The target is a BON domain-containing protein from Rhizobium: MVFKERTFFGTDPGDVAADQPADLEARVADTLAAMRDIEASDVSVVSRGNTIVLSGFIGSPDEADRAVEAAKSVEGVNEVVNQLTIPEMRN

The starting antibody Fv, numbered sequentially along its heavy (HC) and light (LC) chains, is: VH: EVQLVQSGAEVKKPGESLKISCKGSGYTSTFPYVHWVRQAPGQRLEWMGSISTDTGKPAYNQKFKDRFVFSLDTSVSTAYLQISSLKAEDTAVYYCARILDMSLRYWGQGTTVTVSS VL: DIQMTQSPSSVSASVGDRVTITCSASQGIRKLLNWYQQKPGKAPKLLIYHASRLQSGVPSRFSGSGSGTDFTLTISSLQPEDFATYYCQYSSISLGTFGGGTKLEIK

All structures and binding effects described here are computed, not measured.

The first variant combines HC S29K and HC D101N, and its predicted affinity is about unchanged. HC K29 hydrogen-bonds to the backbone of target K72, V74 and V77, where serine only grazed the surface. HC N101 keeps aspartate's hydrogen bonds without placing a negative charge beside target E75. However, the pose shifts and the salt bridge from HC R105 to target E75 disappears, so gains and losses may cancel. The starting design remains the parent, the best design so far.

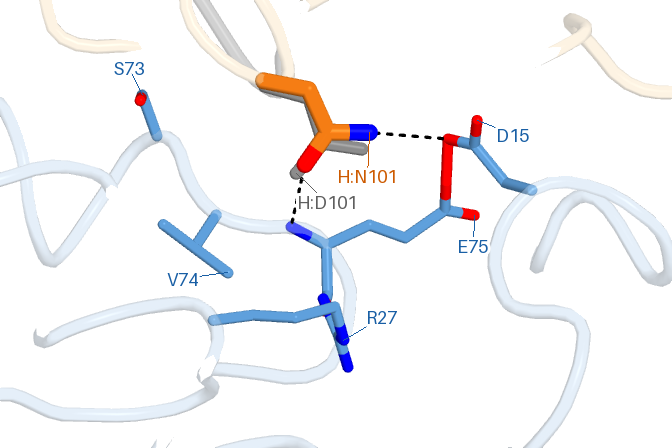
HC D101N near target S73, V74 and E75, with the old side chain gray, the new one orange and target residues blue. Only one of the repeated predictions is pictured each time, with dashes for its possible hydrogen bonds; the text follows the consensus of the predictions, so the two can differ.

By the model's reckoning, HC D101S binds far more weakly than the parent. The aspartate, in CDR-H3, hydrogen-bonds to the backbone of target S73 and E75. The serine variant cannot be placed reliably, so its contacts are unknown, but simply removing the charge appears insufficient.

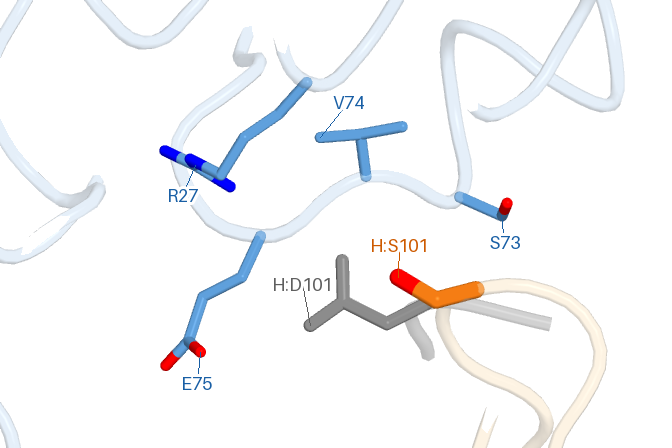
HC D101S overlaid on the parent's pose, near target S73, V74 and E75.

Pairing HC L100F with LC H50Y counts as a loss for predicted binding. In the parent, HC L100 rests against target E75, while LC H50 brushes target D30 and A34. The larger aromatic side chains may fit poorly, but without a dependable pose neither can be singled out.

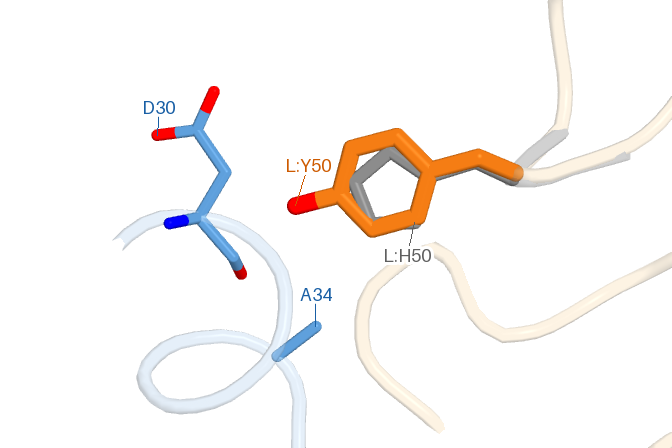
LC H50Y overlaid on the parent's pose, beside target D30 and A34.

If HC Y33R and HC S103A are introduced, the computed verdict is improvement. In CDR-H1, arginine replaces tyrosine's hydrogen bond to target E69 with a salt bridge. The pose shifts, bringing HC P32 and HC S52 into contact with that glutamate and HC M102 against target A70. HC residue 103 makes no lasting contact in either form. Charge pairing is the likelier explanation, though the substitutions are not tested separately. Both enter the new parent.

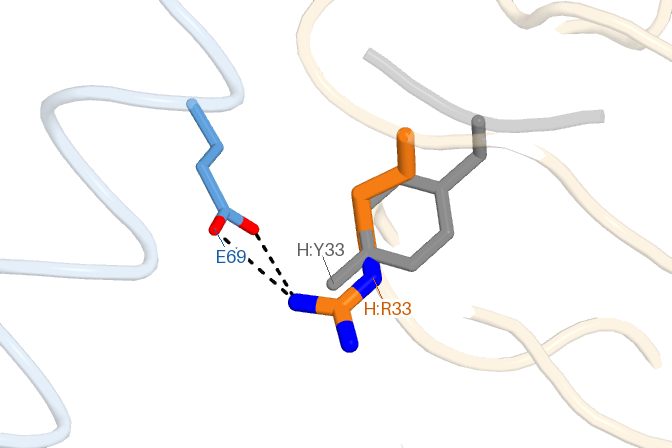
HC Y33R beside target E69.

Predicted affinity rises when HC D101N is made alone in this parent. Asparagine, similar in shape to aspartate but neutral, preserves the hydrogen bonds to the backbone of target S73 and E75, although packing against E75 lapses. Relief of repulsion from that glutamate probably accounts for the gain, and the substitution is kept. Its earlier neutral result came with a partner substitution and a different parent, either of which could have masked a benefit.

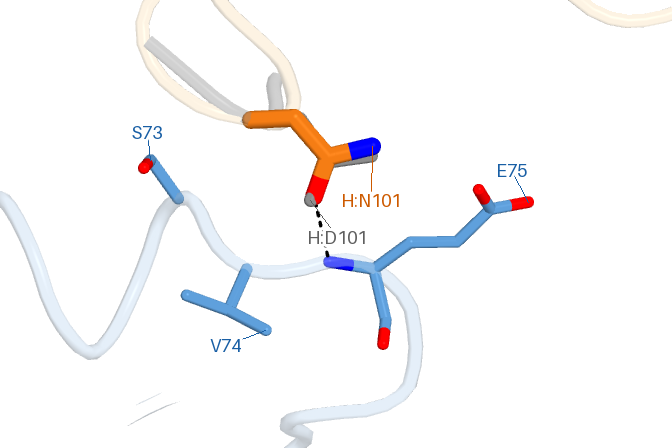
HC D101N with target S73, V74 and E75.

The model rates the variant carrying LC I29L and LC R30Y a weaker binder than the parent. In CDR-L1, leucine largely gives up isoleucine's packing against target R36. Tyrosine still lies against target A34 but lacks arginine's hydrogen bonds to the backbone of target A33 and M35. Either loss could be responsible.

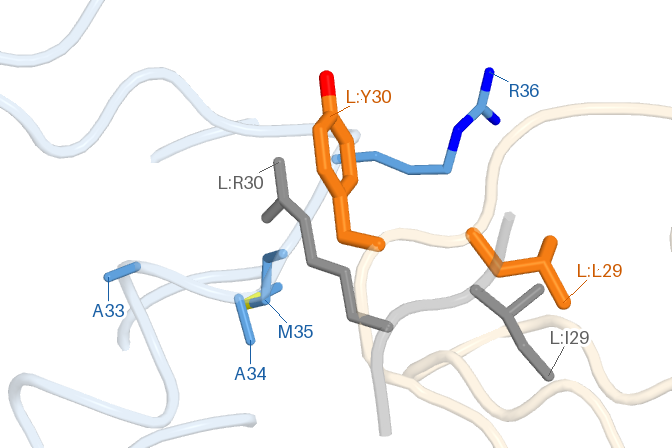
LC I29L and LC R30Y beside target A33, A34, M35 and R36.

LC R30G, made alone, is a setback for predicted binding. Glycine retains none of arginine's hydrogen bonding or packing, and neighboring LC I29 loses its hold on target R36. LC R53 also comes close to the like-charged target R27. This suggests that arginine's long, hydrogen-donating side chain helps anchor CDR-L1.

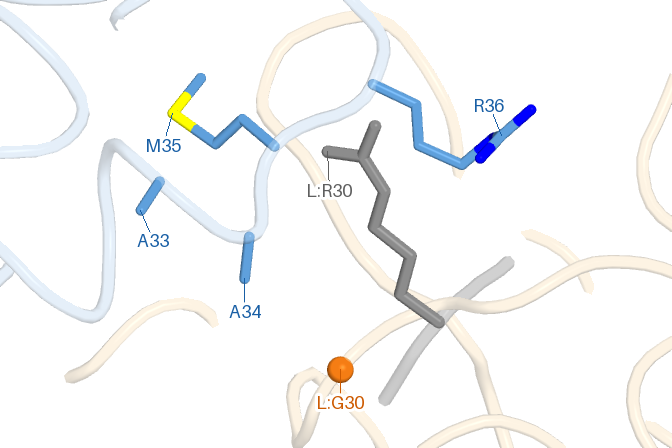
LC R30G with target A33, A34, M35 and R36.

With HC N101S and LC R53D, the computed verdict is impaired binding. LC R53, in CDR-L2, forms a salt bridge with target D30, which an aspartate would be expected to repel. The variant adopts a different pose, with LC D53 pairing with target R36 and HC S101 bonding to target E39 and S41 instead of S73 and E75. Both positions lose their original partners, so the blame cannot be apportioned.

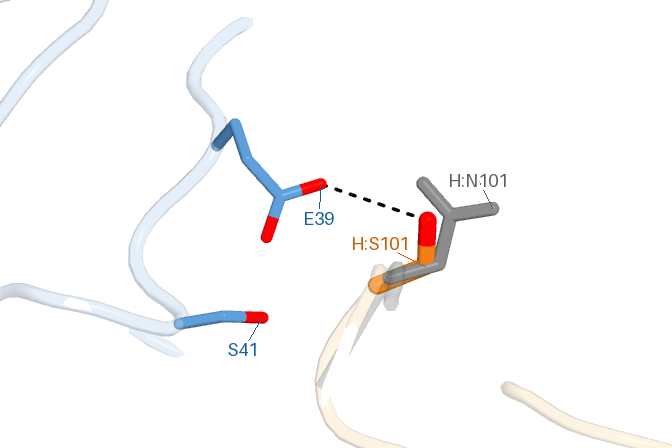
HC N101S near target E39 and S41, with the parent overlaid on the variant's pose.

Modelled affinity falls after HC S52G and LC R53F. Glycine lacks the hydroxyl with which HC S52, in CDR-H2, hydrogen-bonds to target E69. Phenylalanine forfeits arginine's salt bridge to target D30 and its packing against target Q20. Neither newcomer finds a stable contact, so both may contribute.

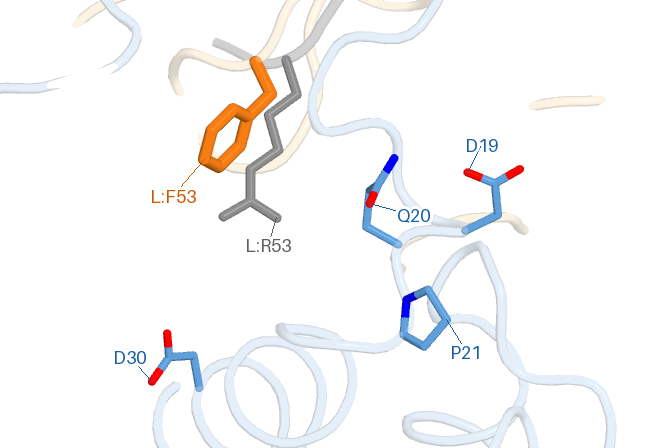
LC R53F near target D19, Q20, P21 and D30.

By the model's estimate, HC I99L with LC S91N gives a stronger binder than the parent. Leucine settles against target S73, which isoleucine only skimmed, perhaps because moving the branch point improves the fit of CDR-H3. LC residue 91, in CDR-L3, has no persistent target contact before or after, though an indirect effect remains possible. Both substitutions are carried forward.

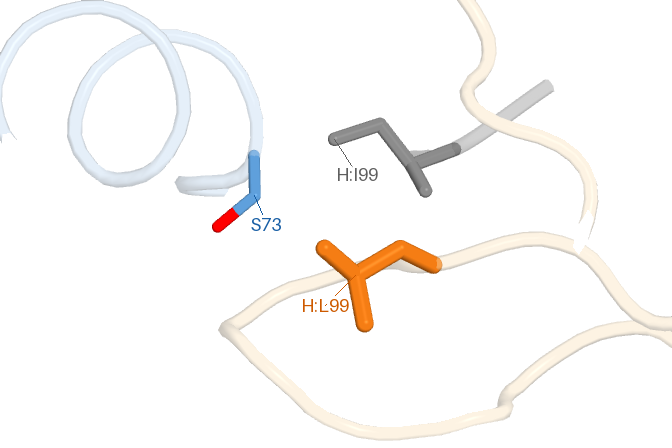
HC I99L beside target S73.

LC R53F on its own counts as a large loss for predicted binding. The ring lies against target Q20, and LC H50 gains contact with target D30, but the salt bridge to D30 is gone. Packing appears to be a poor replacement for a positive charge at this acidic site.

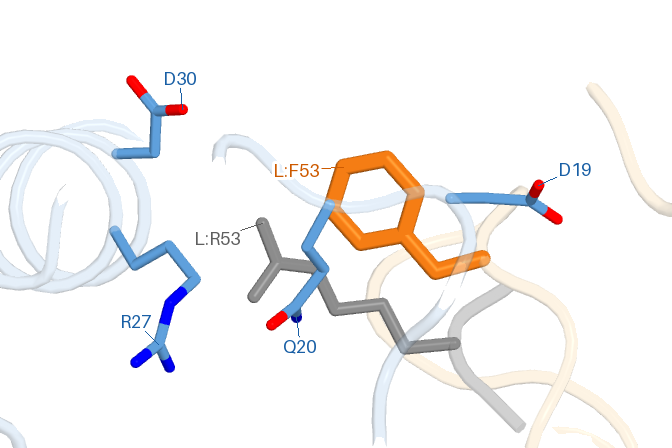
LC R53F with target D19, Q20, R27 and D30.

If LC R30G is introduced into the current parent, the prediction is weaker binding. The hydrogen bonds to the backbone of target A33 and M35 vanish, leaving a glancing contact with A34, and LC R53 loses its salt bridge to target D30. New contacts from HC N101 and HC M102 apparently do not compensate.

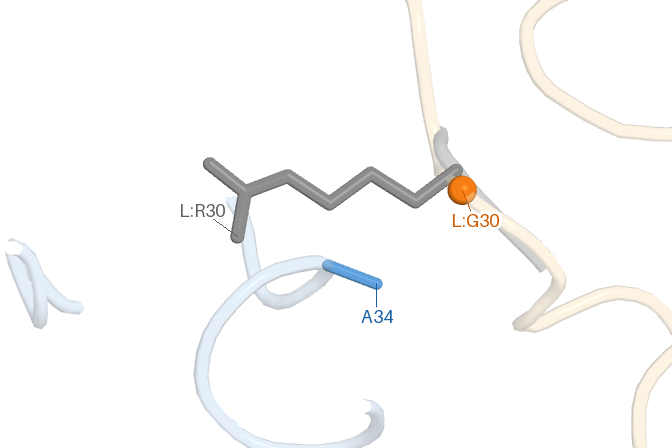
LC R30G beside target A34, with the parent overlaid on the variant's pose.

Predicted affinity drops sharply after HC L99N and HC L100E. The parent's leucines lie against target S73 and E75, respectively, whereas the variant has no trustworthy pose. Polar replacements may sacrifice that packing, and HC E100 could repel target E75, but both explanations are conjecture.

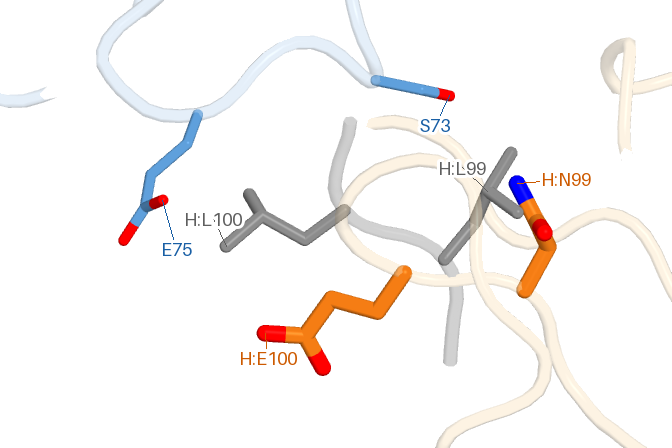
HC L99N and HC L100E with target S73 and E75.

The model judges HC N101S a much weaker binder than the parent. Serine keeps the hydrogen bonds to the backbone of target S73 and E75, so local contacts do not explain the result. The pose shifts, however: LC R30 loses its bonds to target A33 and M35, and LC L32 leaves M35. These distant losses may outweigh gains such as a salt bridge between HC K57 and target D62.

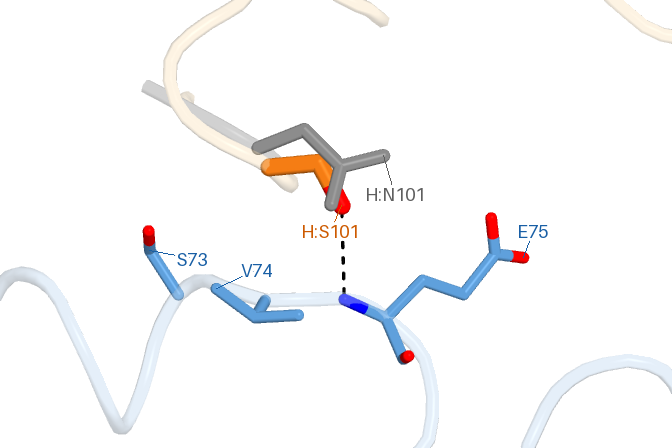
HC N101S with target S73, V74 and E75.

Together, HC M102Q and LC L32M are a major setback for predicted binding. Glutamine still touches target A70 and hydrogen-bonds to target S73, though now through its side chain rather than its backbone. LC M32 preserves leucine's packing against target A34 and M35, and further contacts appear elsewhere. The contacts offer no clear reason for so large a decline.

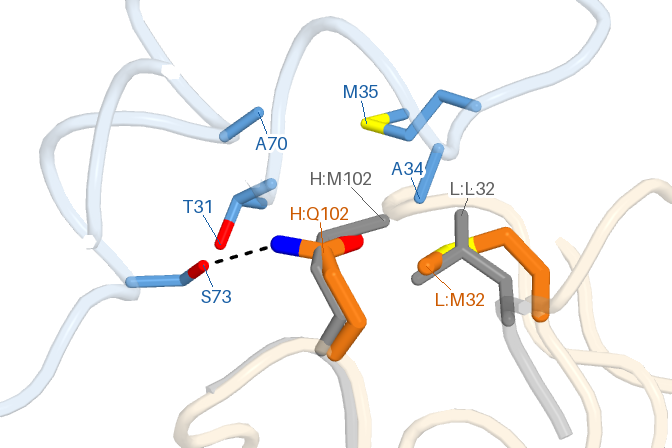
HC M102Q and LC L32M among target T31, A34, M35, A70 and S73.

When LC L32F and LC S94A are introduced, the computed verdict is severe impairment. Phenylalanine keeps contact with target A34 but trades M35 for D30 and T31, while alanine loses serine's faint contact with target D37 and R66. The pose shifts, separating HC L99 from target S73 and HC M102 from target A70 and S73. The bulky ring may displace the binder, although its effect is not isolated.

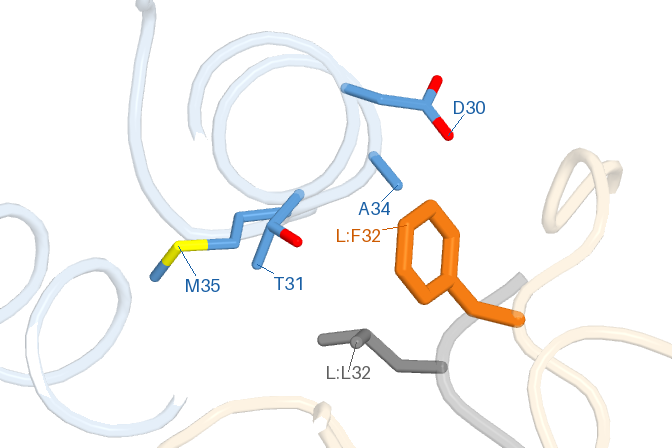
LC L32F beside target D30, T31, A34 and M35.

The best design overall carries HC Y33R, HC I99L, HC D101N, HC S103A and LC S91N. Its interface is modelled with confidence, and it is predicted to bind far better than the starting design.

Its sequence is: VH: EVQLVQSGAEVKKPGESLKISCKGSGYTSTFPRVHWVRQAPGQRLEWMGSISTDTGKPAYNQKFKDRFVFSLDTSVSTAYLQISSLKAEDTAVYYCARLLNMALRYWGQGTTVTVSS VL: DIQMTQSPSSVSASVGDRVTITCSASQGIRKLLNWYQQKPGKAPKLLIYHASRLQSGVPSRFSGSGSGTDFTLTISSLQPEDFATYYCQYNSISLGTFGGGTKLEIK

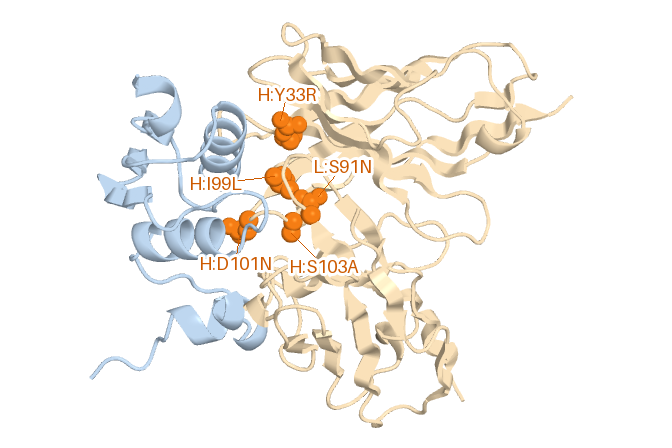
The final complex, with the target pale blue, the binder pale orange and side chains that differ from the start as orange spheres.

The predictions favor a binder that complements this target's charges: arginine at HC 33 for target E69, aspartate at HC 54 for target K72, and arginine at LC 53 for target D30. They also favor hydrogen bonds to exposed backbone, from a neutral asparagine at HC 101 to target S73 and E75, and from arginine at LC 30 to target A33 and M35.

Around these polar contacts, the preferred side chains are nonpolar and moderate in size: leucines at HC 99 and 100 against target S73 and E75, methionine at HC 102 against target A70, and leucine at LC 32 against target A34 and M35. These preferences rest on paired substitutions and are less certain. LC I2, Q27, G28 and Y90 engage target R36 but, like HC D54, are never varied.

The predictions argue most directly against serine at HC 101, glycine at LC 30 and phenylalanine at LC 53. They also disfavor negative charge near target E75 and, more tentatively, aromatic or polar replacements at the packing positions. Added contacts are no guarantee of better predicted binding, especially when they come at the expense of established ones.